# A nanobody against a Streptomyces thioredoxin domain-containing protein

The target was a thioredoxin domain-containing protein from Streptomyces, possibly a single domain of it: MAVTPLTSLSAFEQAIAGGTPAVVGFCATWAGLCRAIGPVFERYSELPEFTETVGFYRVDIDEAAAVARRADVGPVPVFMAFREGTRIAESVAPDPGSLRELIAKVSTMGTP

The starting nanobody, numbered sequentially along its chain, was: QVQLQESGGGLVQAGSSLRLACAATGSILWSTVVGWYRQAPGKQRGMVAIIFSSGDTFYADSVKGRFTISRDNAKNTVYLQMNSLKPEDTATYYCHAIDFSPGSEHFGTPEYWGQGTQVTVSS

Predicted structure:
Amino acid sequence: MAVTPLTSLSAFEQAIAGGTPAVVGFCATWAGLCRAIGPVFERYSELPEFTETVGFYRVDIDEAAAVARRADVGPVPVFMAFREGTRIAESVAPDPGSLRELIAKVSTMGTP
Amino acid sequence: QVQLQESGGGLVQAGSSLRLACAATGSILWSTVVGWYRQAPGKQRGMVAIIFSSGDTFYADSVKGRFTISRDNAKNTVYLQMNSLKPEDTATYYCHAIDFSPGSEHFGTPEYWGQGTQVTVSS
């Protein structure tokens, strides 16, 4: 499952509202680490163990500034997990291992 | 003020190997994120391989199993070992480094690119 871009507050609120955890990557085109970690996040979004248990999203903090403010985004890249509208986890500037751990951790929280 | 210098490119036959090197001047590679990107004429620059400061590596699917990125901190150099080269690997290869400057509010906001080294793989 590919990473879905969120460009409006309405789309963001809908993405984070469900019982399935949503992992949202916040980035900017001028932040070099976003260039490096973005492809890693895309690859993880396509792994079979996560495709049905985690929703994967990205936000460009300049294109969707209202979403960045709503999520209280500081330094980028940052990956936040949400469930039922509430932030349940966060990882700032992760390496691939840390990012995978965040996703794996929240993937078990959405199991019925 | 990091400067990156790529080397090791050339013209080779399919099936051959090459080793690219990215050497830095200035003060930084041991704790940075370093990547190799490539661009063929008429195409966008694409990621080939990245090595994170943690030692984690990440590869494009098209090169996985054939290319290996590694770091030598003593020499302040990152390498790309390219085995089993194919004509499709023909491109200019660029080194990319991300430094964490003191006082930066966002990670990787100076990023640095080398000038590129040409790899041509003939059939």

Nothing was measured in a laboratory, and every structure and outcome here came from computational prediction.

## CDR2 and the surrounding loops

Judged against the starting nanobody, the S31T+F52W+P102F design had a firmer predicted hold on the target. It became the template, meaning the best design so far and the base for further changes. Binder positions 31 and 102 made no lasting contact before or after. In CDR2, Trp52 lay where Phe52 had, against the target's Ala36, Ile37, Val40, Asp95 and Pro96. Its larger ring may have covered this mostly nonpolar patch better, although it was never tested alone.

Other contacts shifted too. The binder's Val33 met target Leu33, its Glu105 met Pro75, and its Glu111 gained a hydrogen bond to the Gly32 backbone. Meanwhile, the binder's Tyr37 and Trp113 left target Arg35, and its Phe107 left Pro75.

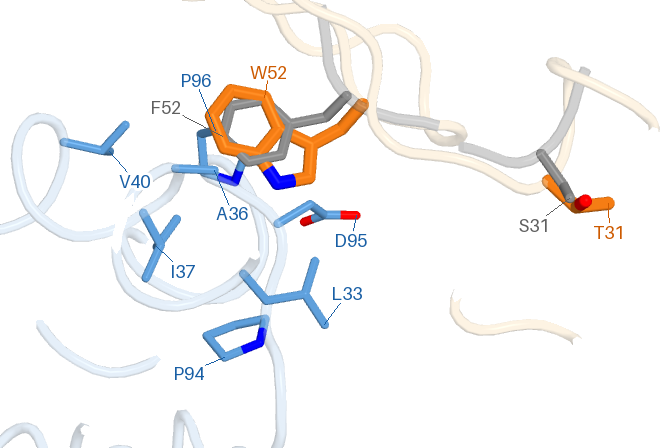
F52W and S31T, with old side chains in gray, new ones in orange, and target residues including Ala36, Ile37, Val40 and Pro96 in blue. Here and below, any dashes link polar atoms that lie close in one sampled model; only those that persist from model to model count as bonds in the text.

With S54A+F100R+G108P, the binder was predicted to bind about as avidly as the template, which was kept. Ala54 lacked the hydroxyl with which Ser54 had hydrogen-bonded to target Asp95, and binder Glu105 lost its contact with Pro75. In exchange, Arg100 kept Phe100's contact with target Leu33 and added a hydrogen bond to the Ala93 backbone, while Pro108 rested on Trp30, which Gly108 had only grazed. These gains and losses may have cancelled, or each may have mattered little.

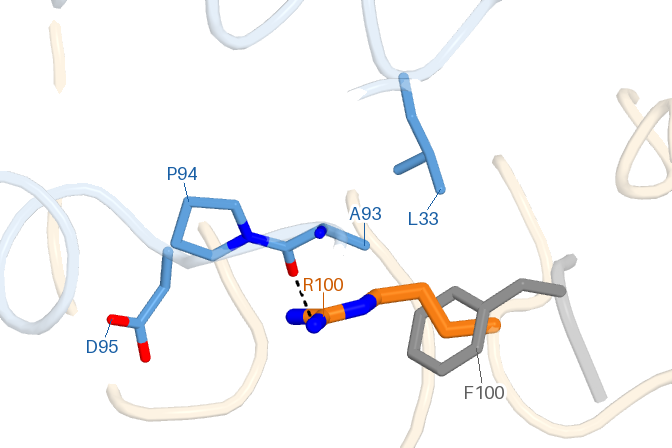
F100R beside target Leu33, Ala93, Pro94 and Asp95.

Applied to the template, S53P+Y59A favored binding in the prediction, and both changes were carried forward. Binder position 53 had no consistent target contact as serine or proline. Position 59 hydrogen-bonded to target Arg43 through its backbone, so alanine could do this as tyrosine had. The contacts did not explain the gain, though proline might have steadied CDR2 by restricting its backbone.

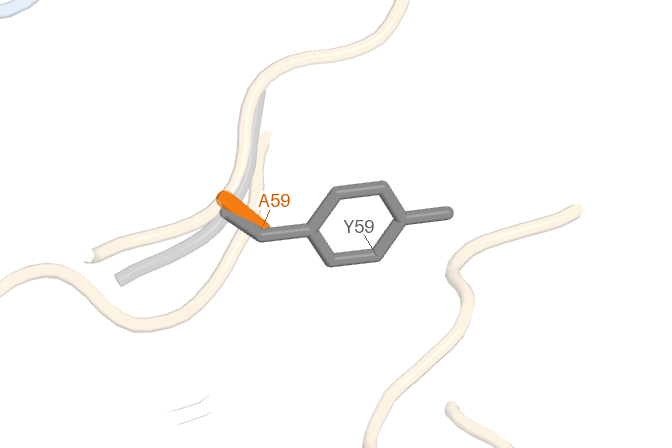
Y59A, with no target residue near enough to be drawn.

## Around the target's Val40 and Pro96

Compared with the template, the binder carrying F58Y+F107M showed a loss of predicted affinity and was set aside. Tyr58 lay against the target's Pro39, Val40 and Arg43 just as Phe58 had, while Met107 gave up the contact that Phe107 had by then formed with target Trp30. Losing that aromatic contact could have been costly, but so could placing a hydroxyl beside a largely nonpolar surface. This design could not separate the two.

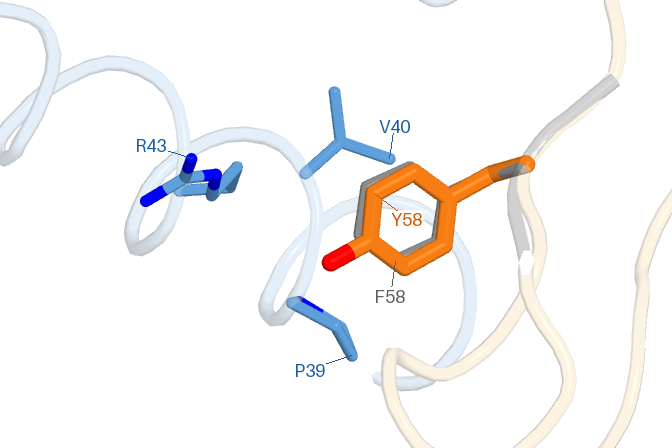
F58Y against target Pro39, Val40 and Arg43.

The complex formed with D56K+F58R was predicted to be far looser than the template's, and neither change was kept. No reliable binding arrangement emerged, so only the old contacts could be read. The binder's Asp56 had touched target Pro96 and hydrogen-bonded to the Gly97 backbone, despite sitting near the like-charged Asp95. Lysine might seem a better neighbor for Asp95, but it cannot accept a hydrogen bond as aspartate does. Arg58, for its part, would have replaced a nonpolar ring with a positive charge near target Arg43. Either could have contributed.

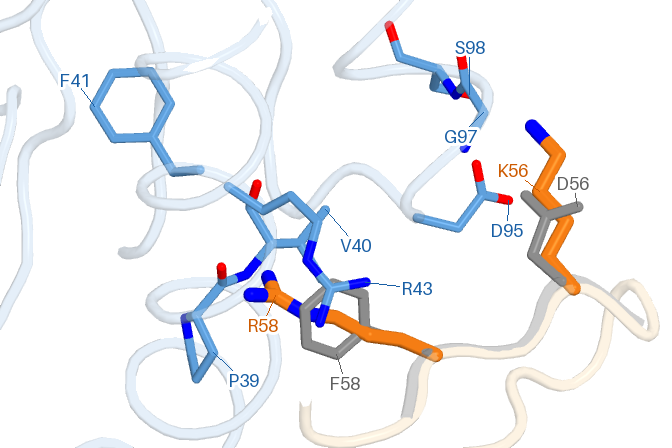
D56K and F58R laid onto the earlier design's pose, near target Pro39, Val40, Arg43, Asp95 and Gly97.

The V33F+D56S+A59G design had a much looser modelled hold than the template and was dropped. Its contacts looked reasonable: binder Phe33 added target Ala36 to the existing Leu33 contact, and Gly59 kept the backbone bond to Arg43. Ser56 stayed on target Pro96 and replaced the charge repulsion with a hydrogen bond to Asp95, but it lost the bond to Gly97. That loss would fit the result with Lys56, although crowding by Phe33 or extra flexibility at Gly59 was also possible.

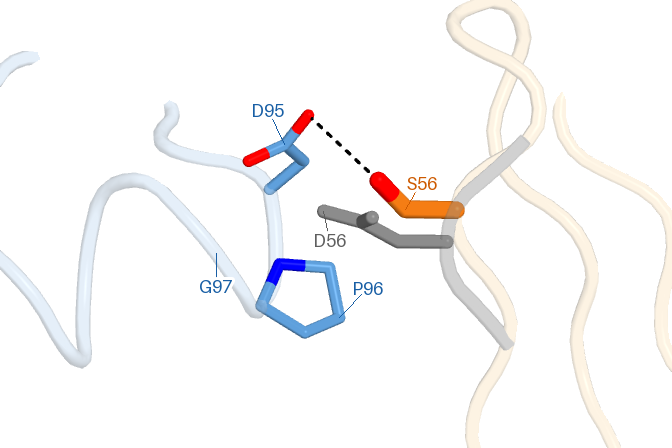
D56S beside target Asp95, Pro96 and Gly97.

## Trp52 and the CDR3 contacts near target Leu33

With W52Y+I98F+F100L, the binder was expected to bind far less avidly, and the template stood. The design could not be placed on the target with confidence. In the template, Trp52 had covered the patch around target Ile37 and Pro96, Ile98 had fitted against Gly32 and Leu33, and Phe100 had also touched Leu33. Tyrosine would have brought a hydroxyl to the first patch, and Phe98 may have been too bulky for a spot so close to the target's helix. All three replacements were largely hydrophobic, which suggested that shape mattered as well.

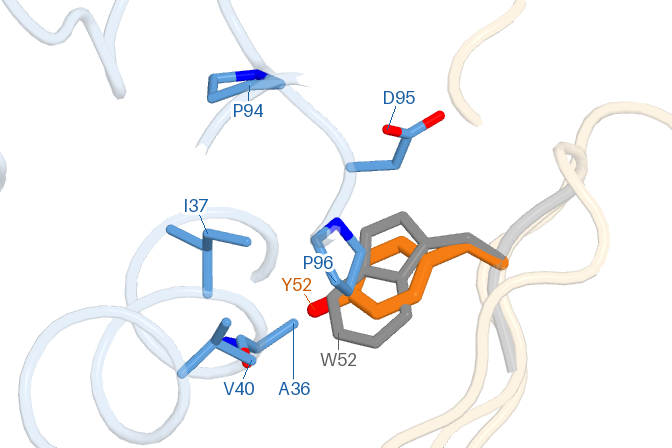
W52Y laid onto the earlier design's pose, near target Ala36, Ile37, Val40, Asp95 and Pro96.

Applied to the template, F107W+E111H strongly disfavored predicted binding and was discarded. Trp107 still lay on target Trp30. His111, however, only brushed the target's Trp30, Ala31 and Gly32, whereas Glu111 had sat against Gly32 and formed a salt bridge with Arg35. Histidine is mostly uncharged at neutral pH, making the lost charge pair a plausible cause. New contacts from binder Ser104 to target Pro75, and from Glu105 to Ala31 and the Gly32 backbone, did not make up the difference.

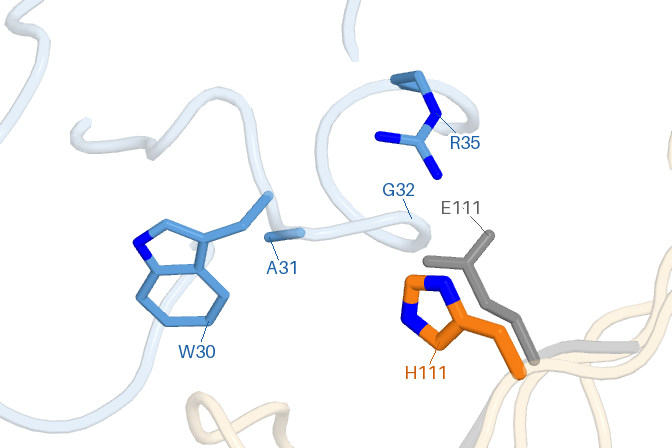
E111H near target Trp30, Ala31, Gly32 and Arg35.

Relative to the template, the binder carrying F100Q+T109E showed a gain in computed affinity and became the new template. Gln100 kept Phe100's contact with target Leu33, and Glu109 settled against that same leucine, which Thr109 had scarcely reached. Both new side chains have methylene groups that can lie on a nonpolar residue while their polar tips remain in water. That may have suited this spot, but neither change could be credited alone.

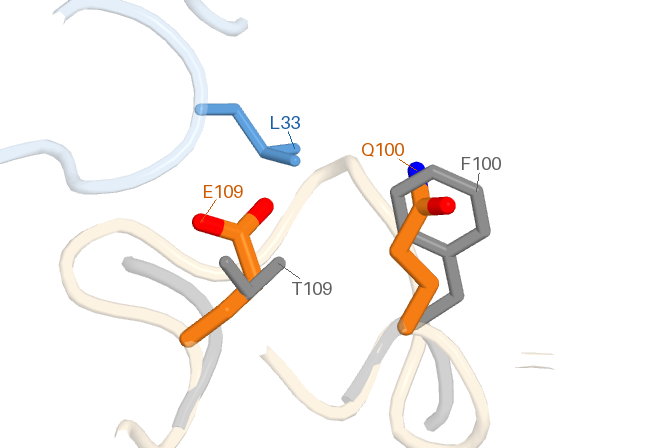
F100Q and T109E around target Leu33.

## CDR3 near target Trp30, and the charged contacts

The complex formed with T32L+E105G+F107L was predicted to be about as tight as the template's, so the changes were not adopted. Binder position 32 stayed out of steady contact. Gly105 grazed target Trp30 where Glu105 had grazed Pro75, and Leu107 touched Trp30 more lightly than Phe107 had. Close contact with Trp30 therefore seemed dispensable here, which cast doubt on it as the explanation for the earlier F58Y+F107M result.

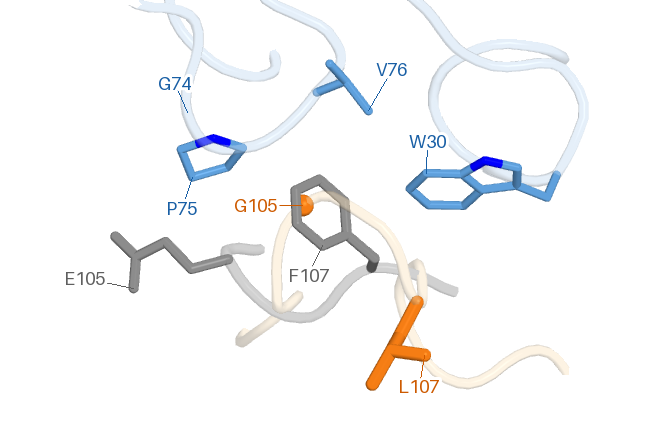
F107L and E105G near target Trp30, Gly74, Pro75 and Val76.

Judged against the template, W52M+E111Y had a far looser predicted hold and was rejected. The binder sat on the target in a different pose. Met52 lay on target Arg35, away from the Ala36, Ile37, Asp95 and Pro96 patch that Trp52 had covered. Tyr111 lay on target Pro96 and Gly97, having lost Glu111's salt bridge to Arg35 and its hydrogen bond to Gly32. Removing the broad ring and the charge pair together may have left too little to fix the original orientation.

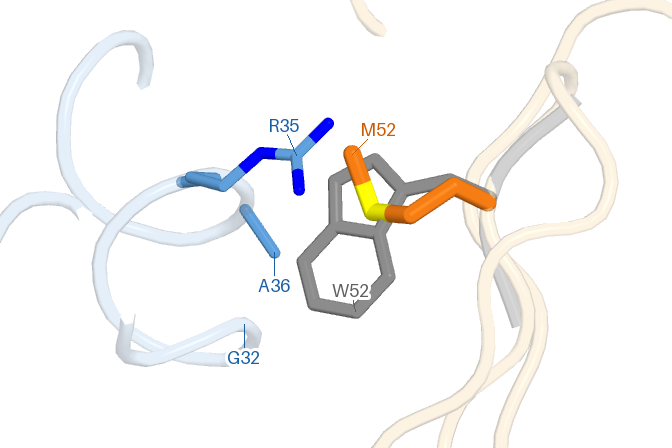
W52M, with the old binder laid onto the new pose, near target Gly32, Arg35 and Ala36.

With S54D+G108T, the binder was expected to bind much less avidly, and the template was retained. Position 108 only skimmed target Trp30 as either glycine or threonine. Asp54 replaced Ser54's hydrogen bond to target Asp95 with a negative charge pressed against it, in a loop that already carried Asp56. Because the earlier design with Ala54 had lost the same bond without an overall penalty, repulsion was a likelier cause than the missing bond. Backbone strain from Thr108 could not be excluded.

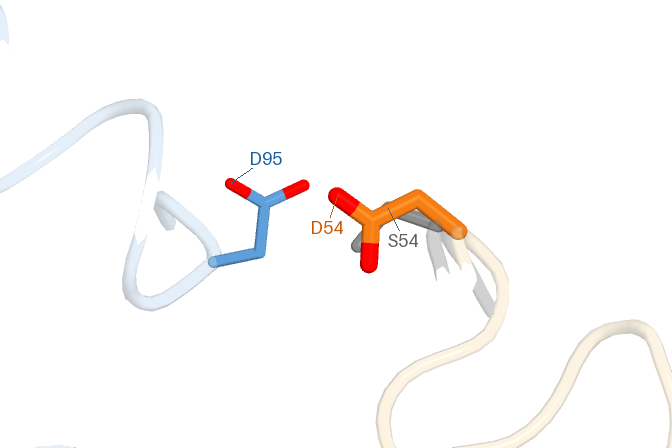
S54D next to target Asp95.

## Position 107 and the outer loop residues

Applied to the template, L29V+F107L was about neutral for predicted binding and was not carried forward. Position 29, in the binder's CDR1, had no regular target contact with either side chain. Leu107 again made only slight contact with target Trp30, consistent with a smaller nonpolar residue being adequate there.

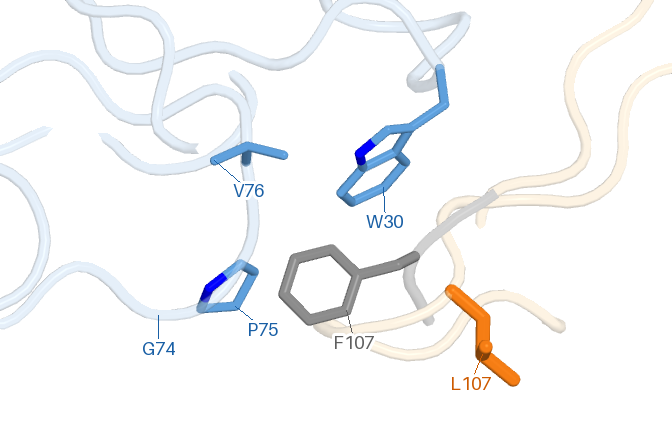
F107L near target Trp30, Gly74, Pro75 and Val76.

Compared with the template, the binder carrying G103R+F107L showed essentially no change in computed affinity, and the template stayed. Binder position 103 found no lasting partner as glycine or arginine, so the added charge probably faced solvent. Leu107 thinned the contact with target Trp30 as before.

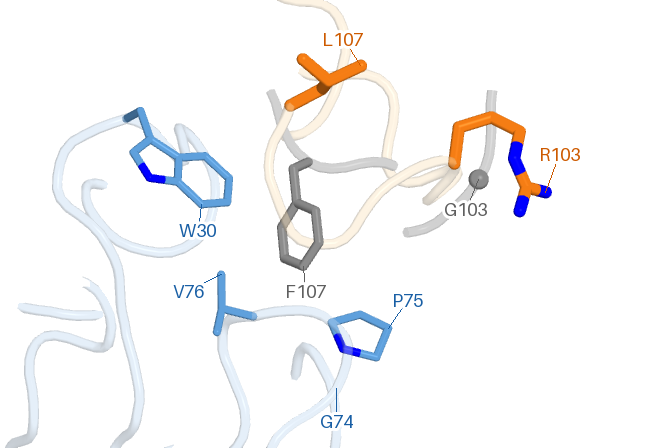
F107L and G103R, with target Trp30, Gly74, Pro75 and Val76.

The complex formed with E105G+F107L was modelled as roughly as tight as the template's, which was kept. Gly105 lost Glu105's faint touch on target Pro75 and made no steady contact in its place, while Leu107 just reached Trp30. This stretch of CDR3 appeared to contribute little through these side chains.

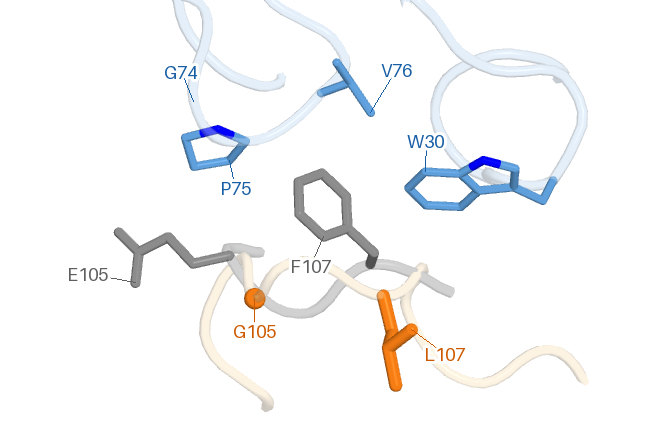
F107L and E105G beside target Trp30, Gly74, Pro75 and Val76.

The Q100A+E105G+F107L design had a predicted hold neither firmer nor looser than the template's and was not adopted. Gly105 and Leu107 both brushed target Trp30, and Ala100 kept only a trace of Gln100's contact with Leu33. Since Q100A was the only difference from the preceding design, the glutamine side chain seemed unnecessary. The earlier gain may thus have come from Glu109 or from removing Phe100.

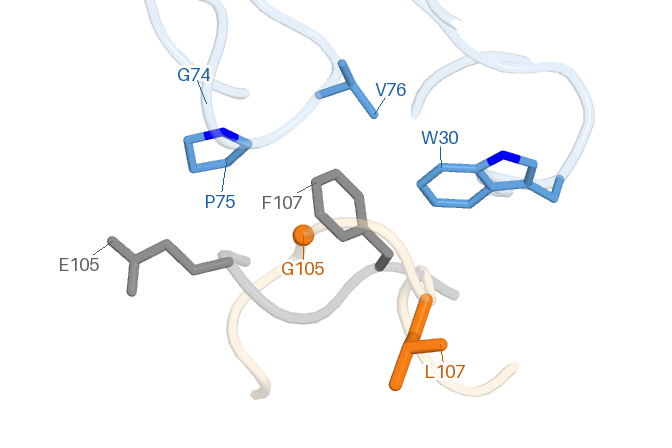
F107L and E105G shown with target Trp30, Gly74, Pro75 and Val76.

With W52V+F107S, the binder was predicted to bind far less avidly than the template, and the design was dropped. It yielded no trustworthy pose. Valine was probably too small to span Trp52's patch of target Ala36, Ile37, Asp95 and Pro96, and serine offered little nonpolar surface to Trp30. Position 107 had tolerated leucine, whereas every design replacing Trp52 had fared badly, so position 52 was the stronger suspect.

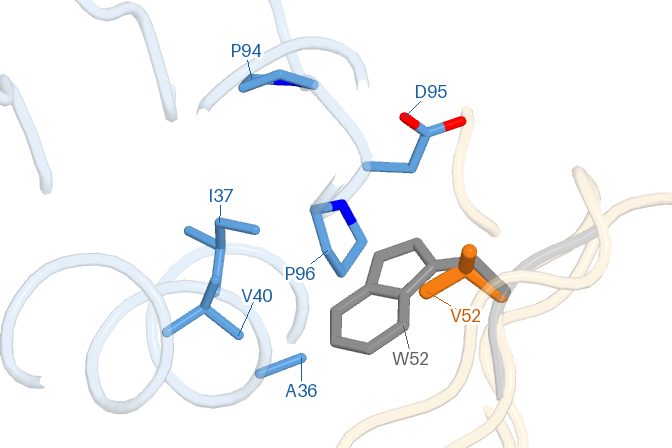
W52V laid onto the earlier design's pose, near target Ala36, Ile37, Val40, Asp95 and Pro96.

## The whole interface

The best design carried S31T+F52W+S53P+Y59A+F100Q+P102F+T109E. It was predicted to bind far better than the starting nanobody, with a confidently modelled interface.

Its sequence was: QVQLQESGGGLVQAGSSLRLACAATGSILWTTVVGWYRQAPGKQRGMVAIIWPSGDTFAADSVKGRFTISRDNAKNTVYLQMNSLKPEDTATYYCHAIDQSFGSEHFGEPEYWGQGTQVTVSS

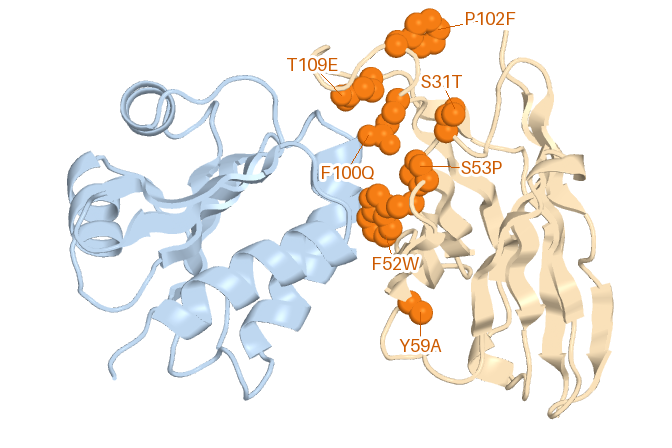
The final complex, with the target in pale blue, the binder in pale orange, and side chains that differ from the start as orange spheres.

The predictions favored a binder that covered the target's nonpolar helical surface and paired acidic side chains with its arginines, although the changes came in groups and individual roles remained inferences. In CDR2, they favored a broad aromatic ring at position 52, best tryptophan among those tried, over target Ala36, Ile37 and Pro96, and phenylalanine at 58 against Pro39, Val40 and Arg43. They also favored a small uncharged residue at 54 beside target Asp95, and aspartate at 56 bonding to the Gly97 backbone. Target Arg43 was held by the binder's Asp61, which was never varied, and by the backbone of position 59.

In CDR3, the favored arrangement paired Glu111 with target Arg35 and surrounded Leu33 with Ile98 and Glu109, helped by Val33 from CDR1. Binder positions 100, 103 and 105 were permissive, and 107 accepted phenylalanine or leucine. The predictions argued against shrinking Trp52, adding a negative charge at 54, replacing Asp56 or Glu111, putting a positive charge at 58, or adding bulk at 33 or 98.